# Recognizing a Loop and a Sheet on a Carboxypeptidase-like Regulatory Domain

A site that mixes exposed backbone, hydrophobic side chains and charges of both signs poses a problem of compensation: a binder must cover the nonpolar surface while replacing the water it strips from polar groups. Here the site belongs to a carboxypeptidase-like regulatory domain-containing protein from Aeoliella straminimaris, and the binder is an antibody Fv.

Target sequence: MNRPGFSRLAFSMAAALLLSGCSTSDPMAVVTGVVTVGTTPVGPCSVQFHPVGGGRPIATTTEGEGSYQIALPPGTYNVVVRPSVHLPEGWKEGDPVPDPPVAVPKDYTQATTTKLQVKVEQPQDFTKDLQM

Starting Fv: VH: QVQLQESGPGLVKPSQTLSLTCTVSGDSFNRYTWNWIRQPPGKGLEYIGYIHNDGSTKYNPSLKSRVTISRDTSKNQFSLKLSSVTAADTAVYYCASGFLKYWGQGTLVTVSS VL: DVVMTQTPLSLPVTLGQPASISCKSSQSLLNDKGYLFLNWFQQRPGQSPKRLISLDSIAFSGVPDRFSGSGSGTDFTLKISRVEAEDVGVYYCWQGLKSPRTFGQGTKLEIK

All structures and binding effects described here are computed, not measured. Numbering runs sequentially along each chain, without an antibody numbering scheme.

In the starting complex, the heavy chain and light-chain CDR3 meet the target loop from Leu87 to Glu93. Light-chain CDR1 lies near target Val97, and light-chain CDR2 faces the strands bearing target Gln48 and Arg82. Each mutant is made from and compared with the incumbent, the best design so far.

## The surface around target Leu87

The first mutant carries light-chain G34V/F37D. The original glycine grazes target Arg82, Pro83 and Thr109, while the phenylalanine rests against target Leu87 and Val97. With these edits, the complex is predicted to form less readily, and the starting design stays. No reliable pose emerges. Crowding by valine or a carboxylate on a nonpolar patch could each be responsible.

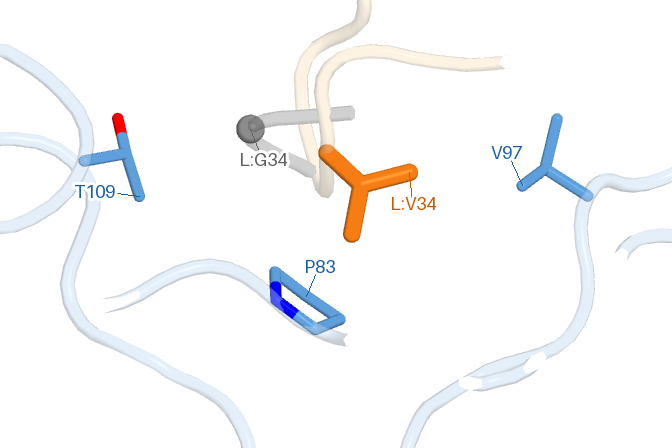
Light-chain G34V is laid onto the earlier pose near target Pro83, Val97 and Thr109, with the old residue gray, the new one orange and the target's residues blue. In every panel, a dashed line is a polar contact in that particular model; the description keeps to bonds found in a majority of the models.

Heavy-chain F99N replaces a CDR3 ring that lies against target Leu87 and Trp91. The prediction flags a possible affinity gain, and the mutant becomes the incumbent. Asparagine still touches Leu87 and hydrogen-bonds to the backbone of target Pro88. Light-chain Phe37 picks up Trp91, although heavy-chain Asp54 loses its salt bridge to target Lys92. The amide probably helps by satisfying loop backbone while another ring covers the tryptophan.

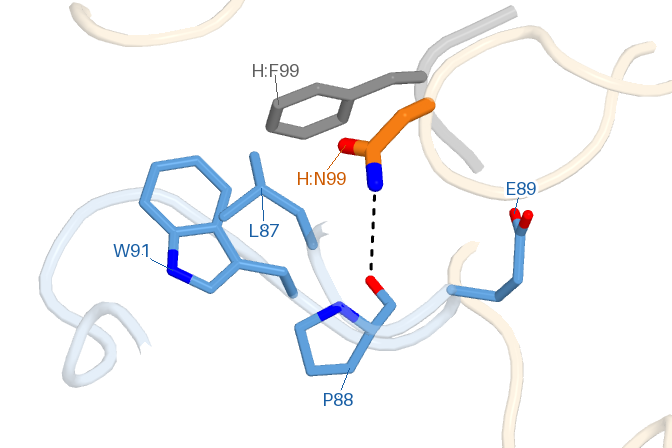
Heavy-chain F99N is shown with target Leu87, Pro88, Glu89 and Trp91.

## The target's strands and the light-chain rim

Light-chain N31S/S57F changes an asparagine that brushes target Val97 and a serine hydrogen-bonded to target Ser46. The predicted verdict for binding is impairment, so the incumbent stands. The new serine still brushes Val97, but phenylalanine only skims target Ser46 and Gln48, and the pose shifts. The ring may fit this polar spot poorly, though the pair does not isolate it.

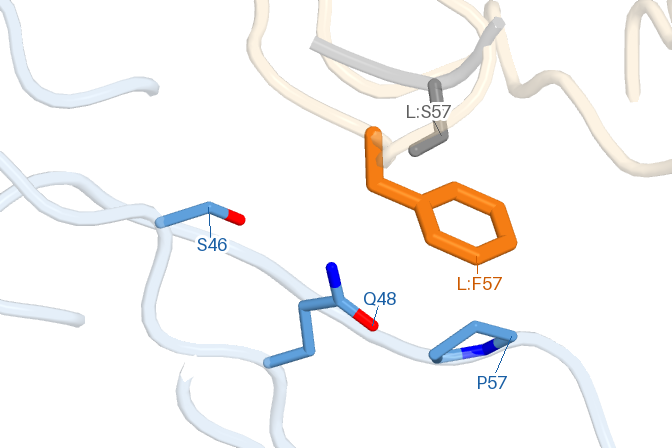
Light-chain S57F is shown with target Ser46, Gln48 and Pro57, with the old binder laid onto the new pose.

Heavy-chain Y50L comes with light-chain D56K. The tyrosine contacts target Lys92 and hydrogen-bonds to target Glu93; the aspartate bonds to target Gln48 and pairs with target Arg82. The combination seems to hurt predicted binding severely and is dropped. Without a credible pose, repulsion between the new lysine and Arg82 is only a plausible cause, as is loss of the tyrosine's contacts.

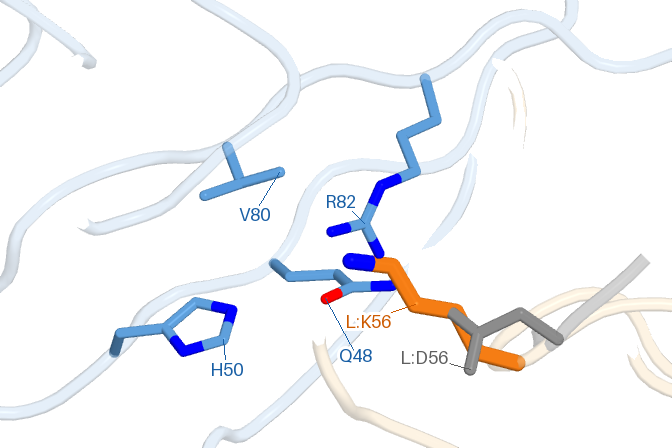
Light-chain D56K is laid onto the earlier pose beside target Gln48, His50, Val80 and Arg82.

Light-chain N31V alters only the asparagine that grazes target Val97. The computed effect on binding is about nil, and the incumbent remains. Valine makes no lasting target contact, which suggests that this side chain contributes little, although some heavy-chain bonds rearrange.

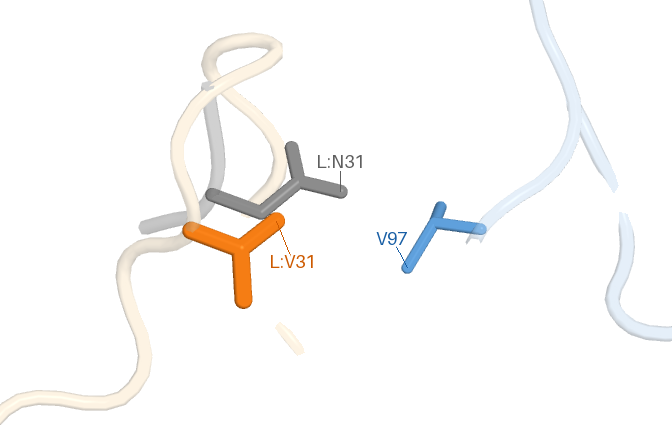
Light-chain N31V is shown with target Val97.

## The edges of the loop and sheet

Heavy-chain R31A/K58N replaces an arginine whose backbone bonds to that of target Gly90, and a lysine with no steady contact. The complex is expected to form more readily, and both edits are carried forward. Alanine and asparagine only brush target Gly90 and Glu93, respectively. Elsewhere, heavy-chain Asp54 regains target Lys92, heavy-chain Ser97 and Gly98 bond to target Glu89, and a few other contacts lapse. The benefit may be indirect, and neither edit can claim it alone.

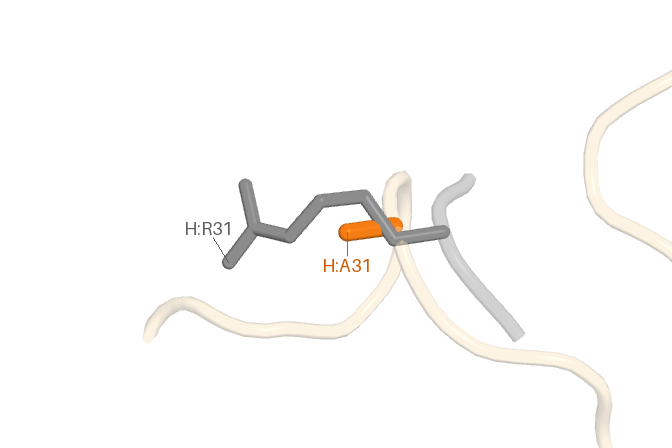
Heavy-chain R31A is shown with no target residue near enough to draw.

Light-chain S57L removes the hydroxyl that bonds to target Ser46. It is flagged for a possible loss of predicted affinity and is not kept. Leucine reaches target Ala59, while light-chain Ser54 loses a hydrogen bond to target His86. The nonpolar contact apparently fails to repay the polar ones.

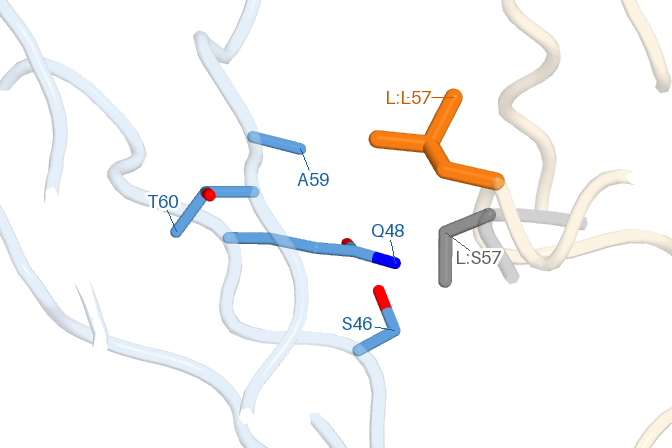
Light-chain S57L is shown with target Ser46, Gln48, Ala59 and Thr60.

Heavy-chain Y32S accompanies light-chain A59R. The tyrosine leans on target Glu89, while the alanine has no steady partner. The computed verdict is improved binding, making this the incumbent. Serine only grazes target Glu89 and Gly90, and arginine hydrogen-bonds to target Thr61. Heavy-chain Asn99 now bonds to the backbone of target Glu89 and Trp91, as heavy-chain Ser97 and Gly98 release Glu89. Removing the ring may let the loop settle, but the edits' contributions cannot be separated.

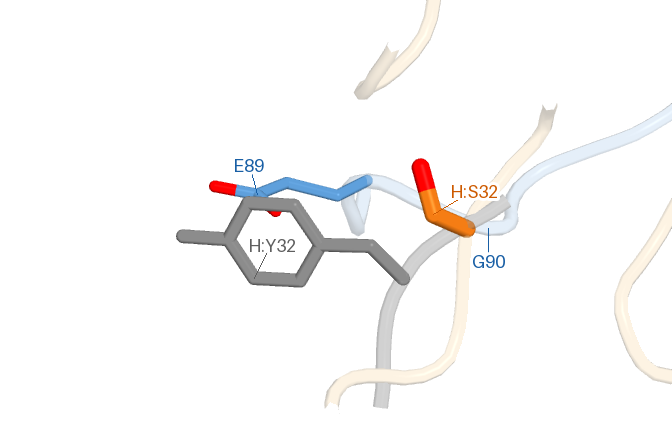
Heavy-chain Y32S is shown with target Glu89 and Gly90.

## Charged and aromatic contacts across the site

Light-chain R101N replaces an arginine that pairs with target Glu93 and bonds to the backbone of target Trp91. The edit seems to hurt modelled binding and is set aside. Asparagine scarcely reaches Glu93, and heavy-chain Thr33 and Asn99 lose their bonds to the target's Glu89 backbone. Arginine's length and charge probably help position the loop for both chains.

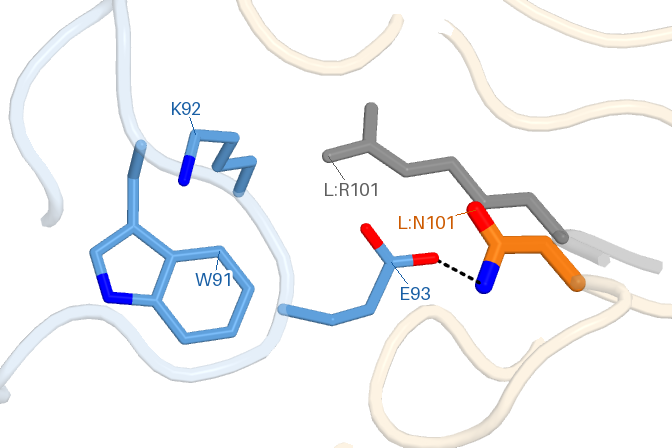
Light-chain R101N is shown with target Trp91, Lys92 and Glu93.

Light-chain Y35R changes a ring nestled against target Pro83, Val85 and Val97. The prediction is strongly unfavorable for binding, and the incumbent holds. No dependable pose results, but a charged guanidinium is presumably a poor cover for this hydrophobic patch.

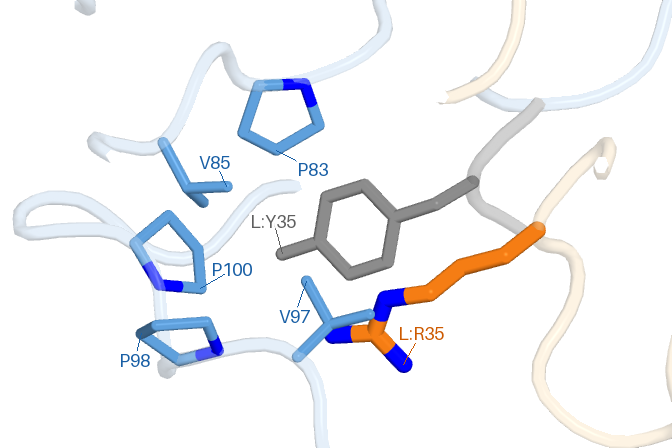
Light-chain Y35R is shown with target Pro83, Val85, Val97, Pro98 and Pro100.

Heavy-chain H52Y is paired with light-chain S57L. The histidine touches target Gly90 and Lys92 and bonds to the Gly90 backbone; the serine bonds to target Ser46. The complex is predicted to form far less readily, so neither edit stays. Tyrosine keeps the packing without the hydrogen bond, and leucine again meets target Ala59. Heavy-chain Asp54 also loses target Lys92. Since S57L alone costs less, the tyrosine probably adds a penalty.

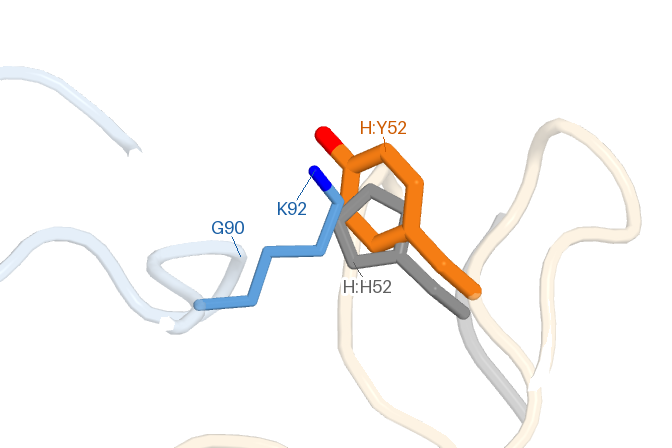
Heavy-chain H52Y is shown with target Gly90 and Lys92.

Light-chain D56N neutralizes the aspartate that engages target Gln48 and Arg82. The prediction flags a possible large affinity loss, and the edit is discarded. Asparagine merely brushes Gln48, and the salt bridge is gone. Because the shape hardly changes, the negative charge appears to be what matters, consistent with the mutant containing D56K.

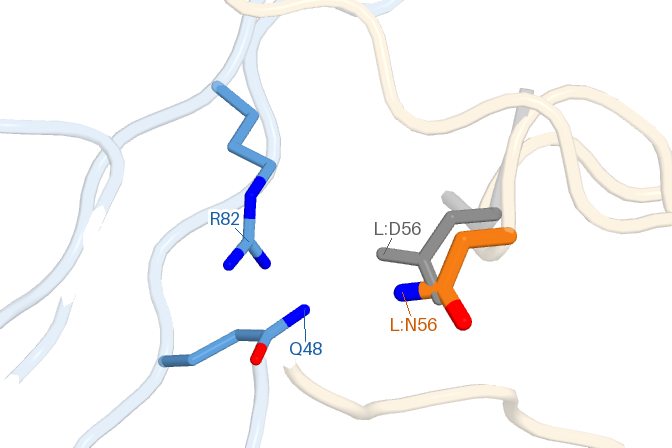
Light-chain D56N is shown with target Gln48 and Arg82.

## The CDR3 loops beside target Glu89 and Trp91

Heavy-chain G98N adds a side chain where glycine lightly touches target Glu89. The expected verdict is impaired binding, leaving the incumbent in place. Asparagine lies against Glu89 and bonds to it, but heavy-chain Thr33 and light-chain Arg101 lose their bonds to the target loop's backbone. The added bulk may displace the loop.

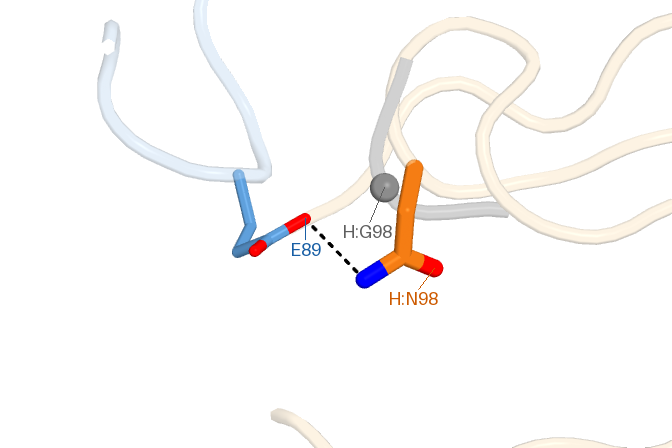
Heavy-chain G98N is shown with target Glu89.

Light-chain G96L adds a side chain where glycine skims target Trp91 and Glu93. It seems to help predicted binding and joins the incumbent. Leucine settles against Trp91, and heavy-chain Lys101 gains contact with target Glu89, although light-chain Arg59 releases target Thr61. Leucine probably fills spare room beside the indole and buries nonpolar surface.

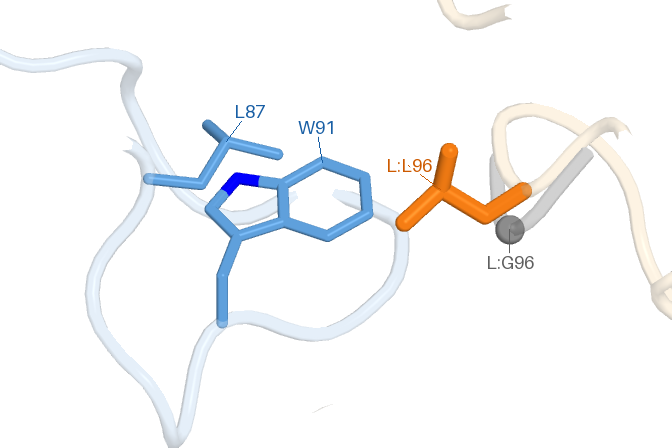
Light-chain G96L is shown with target Leu87 and Trp91.

Heavy-chain N99F comes with light-chain S57Y. The asparagine bonds to the backbone of target Glu89 and Trp91, while the serine now only grazes target Ser46 and Gln48. The pair is computed to be strongly unfavorable for binding and is not adopted. Phenylalanine contacts target Leu87, Pro88, Glu89 and Trp91, and tyrosine meets target Gln48 and Arg82. However, the amide's bonds vanish, as do the backbone bonds from heavy-chain Ala31 and Thr33 to the loop. Earlier mutants at both positions suggest that either edit could contribute.

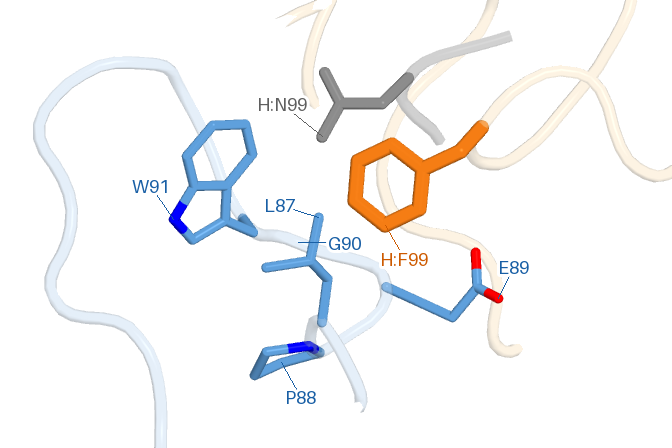
Heavy-chain N99F is shown with target Leu87, Pro88, Glu89, Gly90 and Trp91.

## The whole interface

The best design carries heavy-chain R31A/Y32S/K58N/F99N and light-chain A59R/G96L. It is predicted to bind far better than the starting Fv, with a confidently modelled interface.

Final Fv: VH: QVQLQESGPGLVKPSQTLSLTCTVSGDSFNASTWNWIRQPPGKGLEYIGYIHNDGSTNYNPSLKSRVTISRDTSKNQFSLKLSSVTAADTAVYYCASGNLKYWGQGTLVTVSS VL: DVVMTQTPLSLPVTLGQPASISCKSSQSLLNDKGYLFLNWFQQRPGQSPKRLISLDSIRFSGVPDRFSGSGSGTDFTLKISRVEAEDVGVYYCWQLLKSPRTFGQGTKLEIK

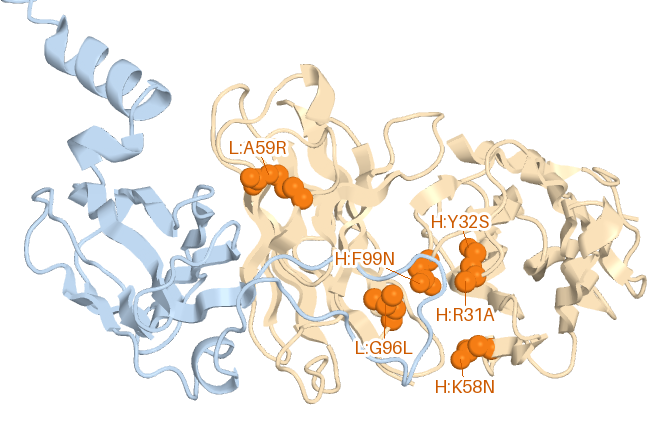
The final complex is shown with the target pale blue, the binder pale orange and the side chains that differ from the start as orange spheres.

Along the target's Glu89 to Glu93 loop, the predictions favor hydrogen bonds to the backbone, supplied by heavy-chain Asn99 and His52 and by the main chain of heavy-chain Ala31 and Thr33. Complementary charges surround them: light-chain Arg101 meets target Glu93, and heavy-chain Asp54 and Lys101 meet target Lys92 and Glu89, respectively.

On the nonpolar surface, they favor light-chain Leu96 against target Trp91, and keeping the rings of light-chain Tyr35 and probably Phe37 over target Val85, Leu87 and Val97. At the sheet, they favor a carboxylate at light-chain position 56, facing target Arg82, with a small, polar serine beside it.

They disfavor charge on the hydrophobic patch, bulk at light-chain position 57 and asparagine in place of heavy-chain Gly98. On this target, extra packing tends to lower predicted binding when it costs hydrogen bonds to the loop's backbone.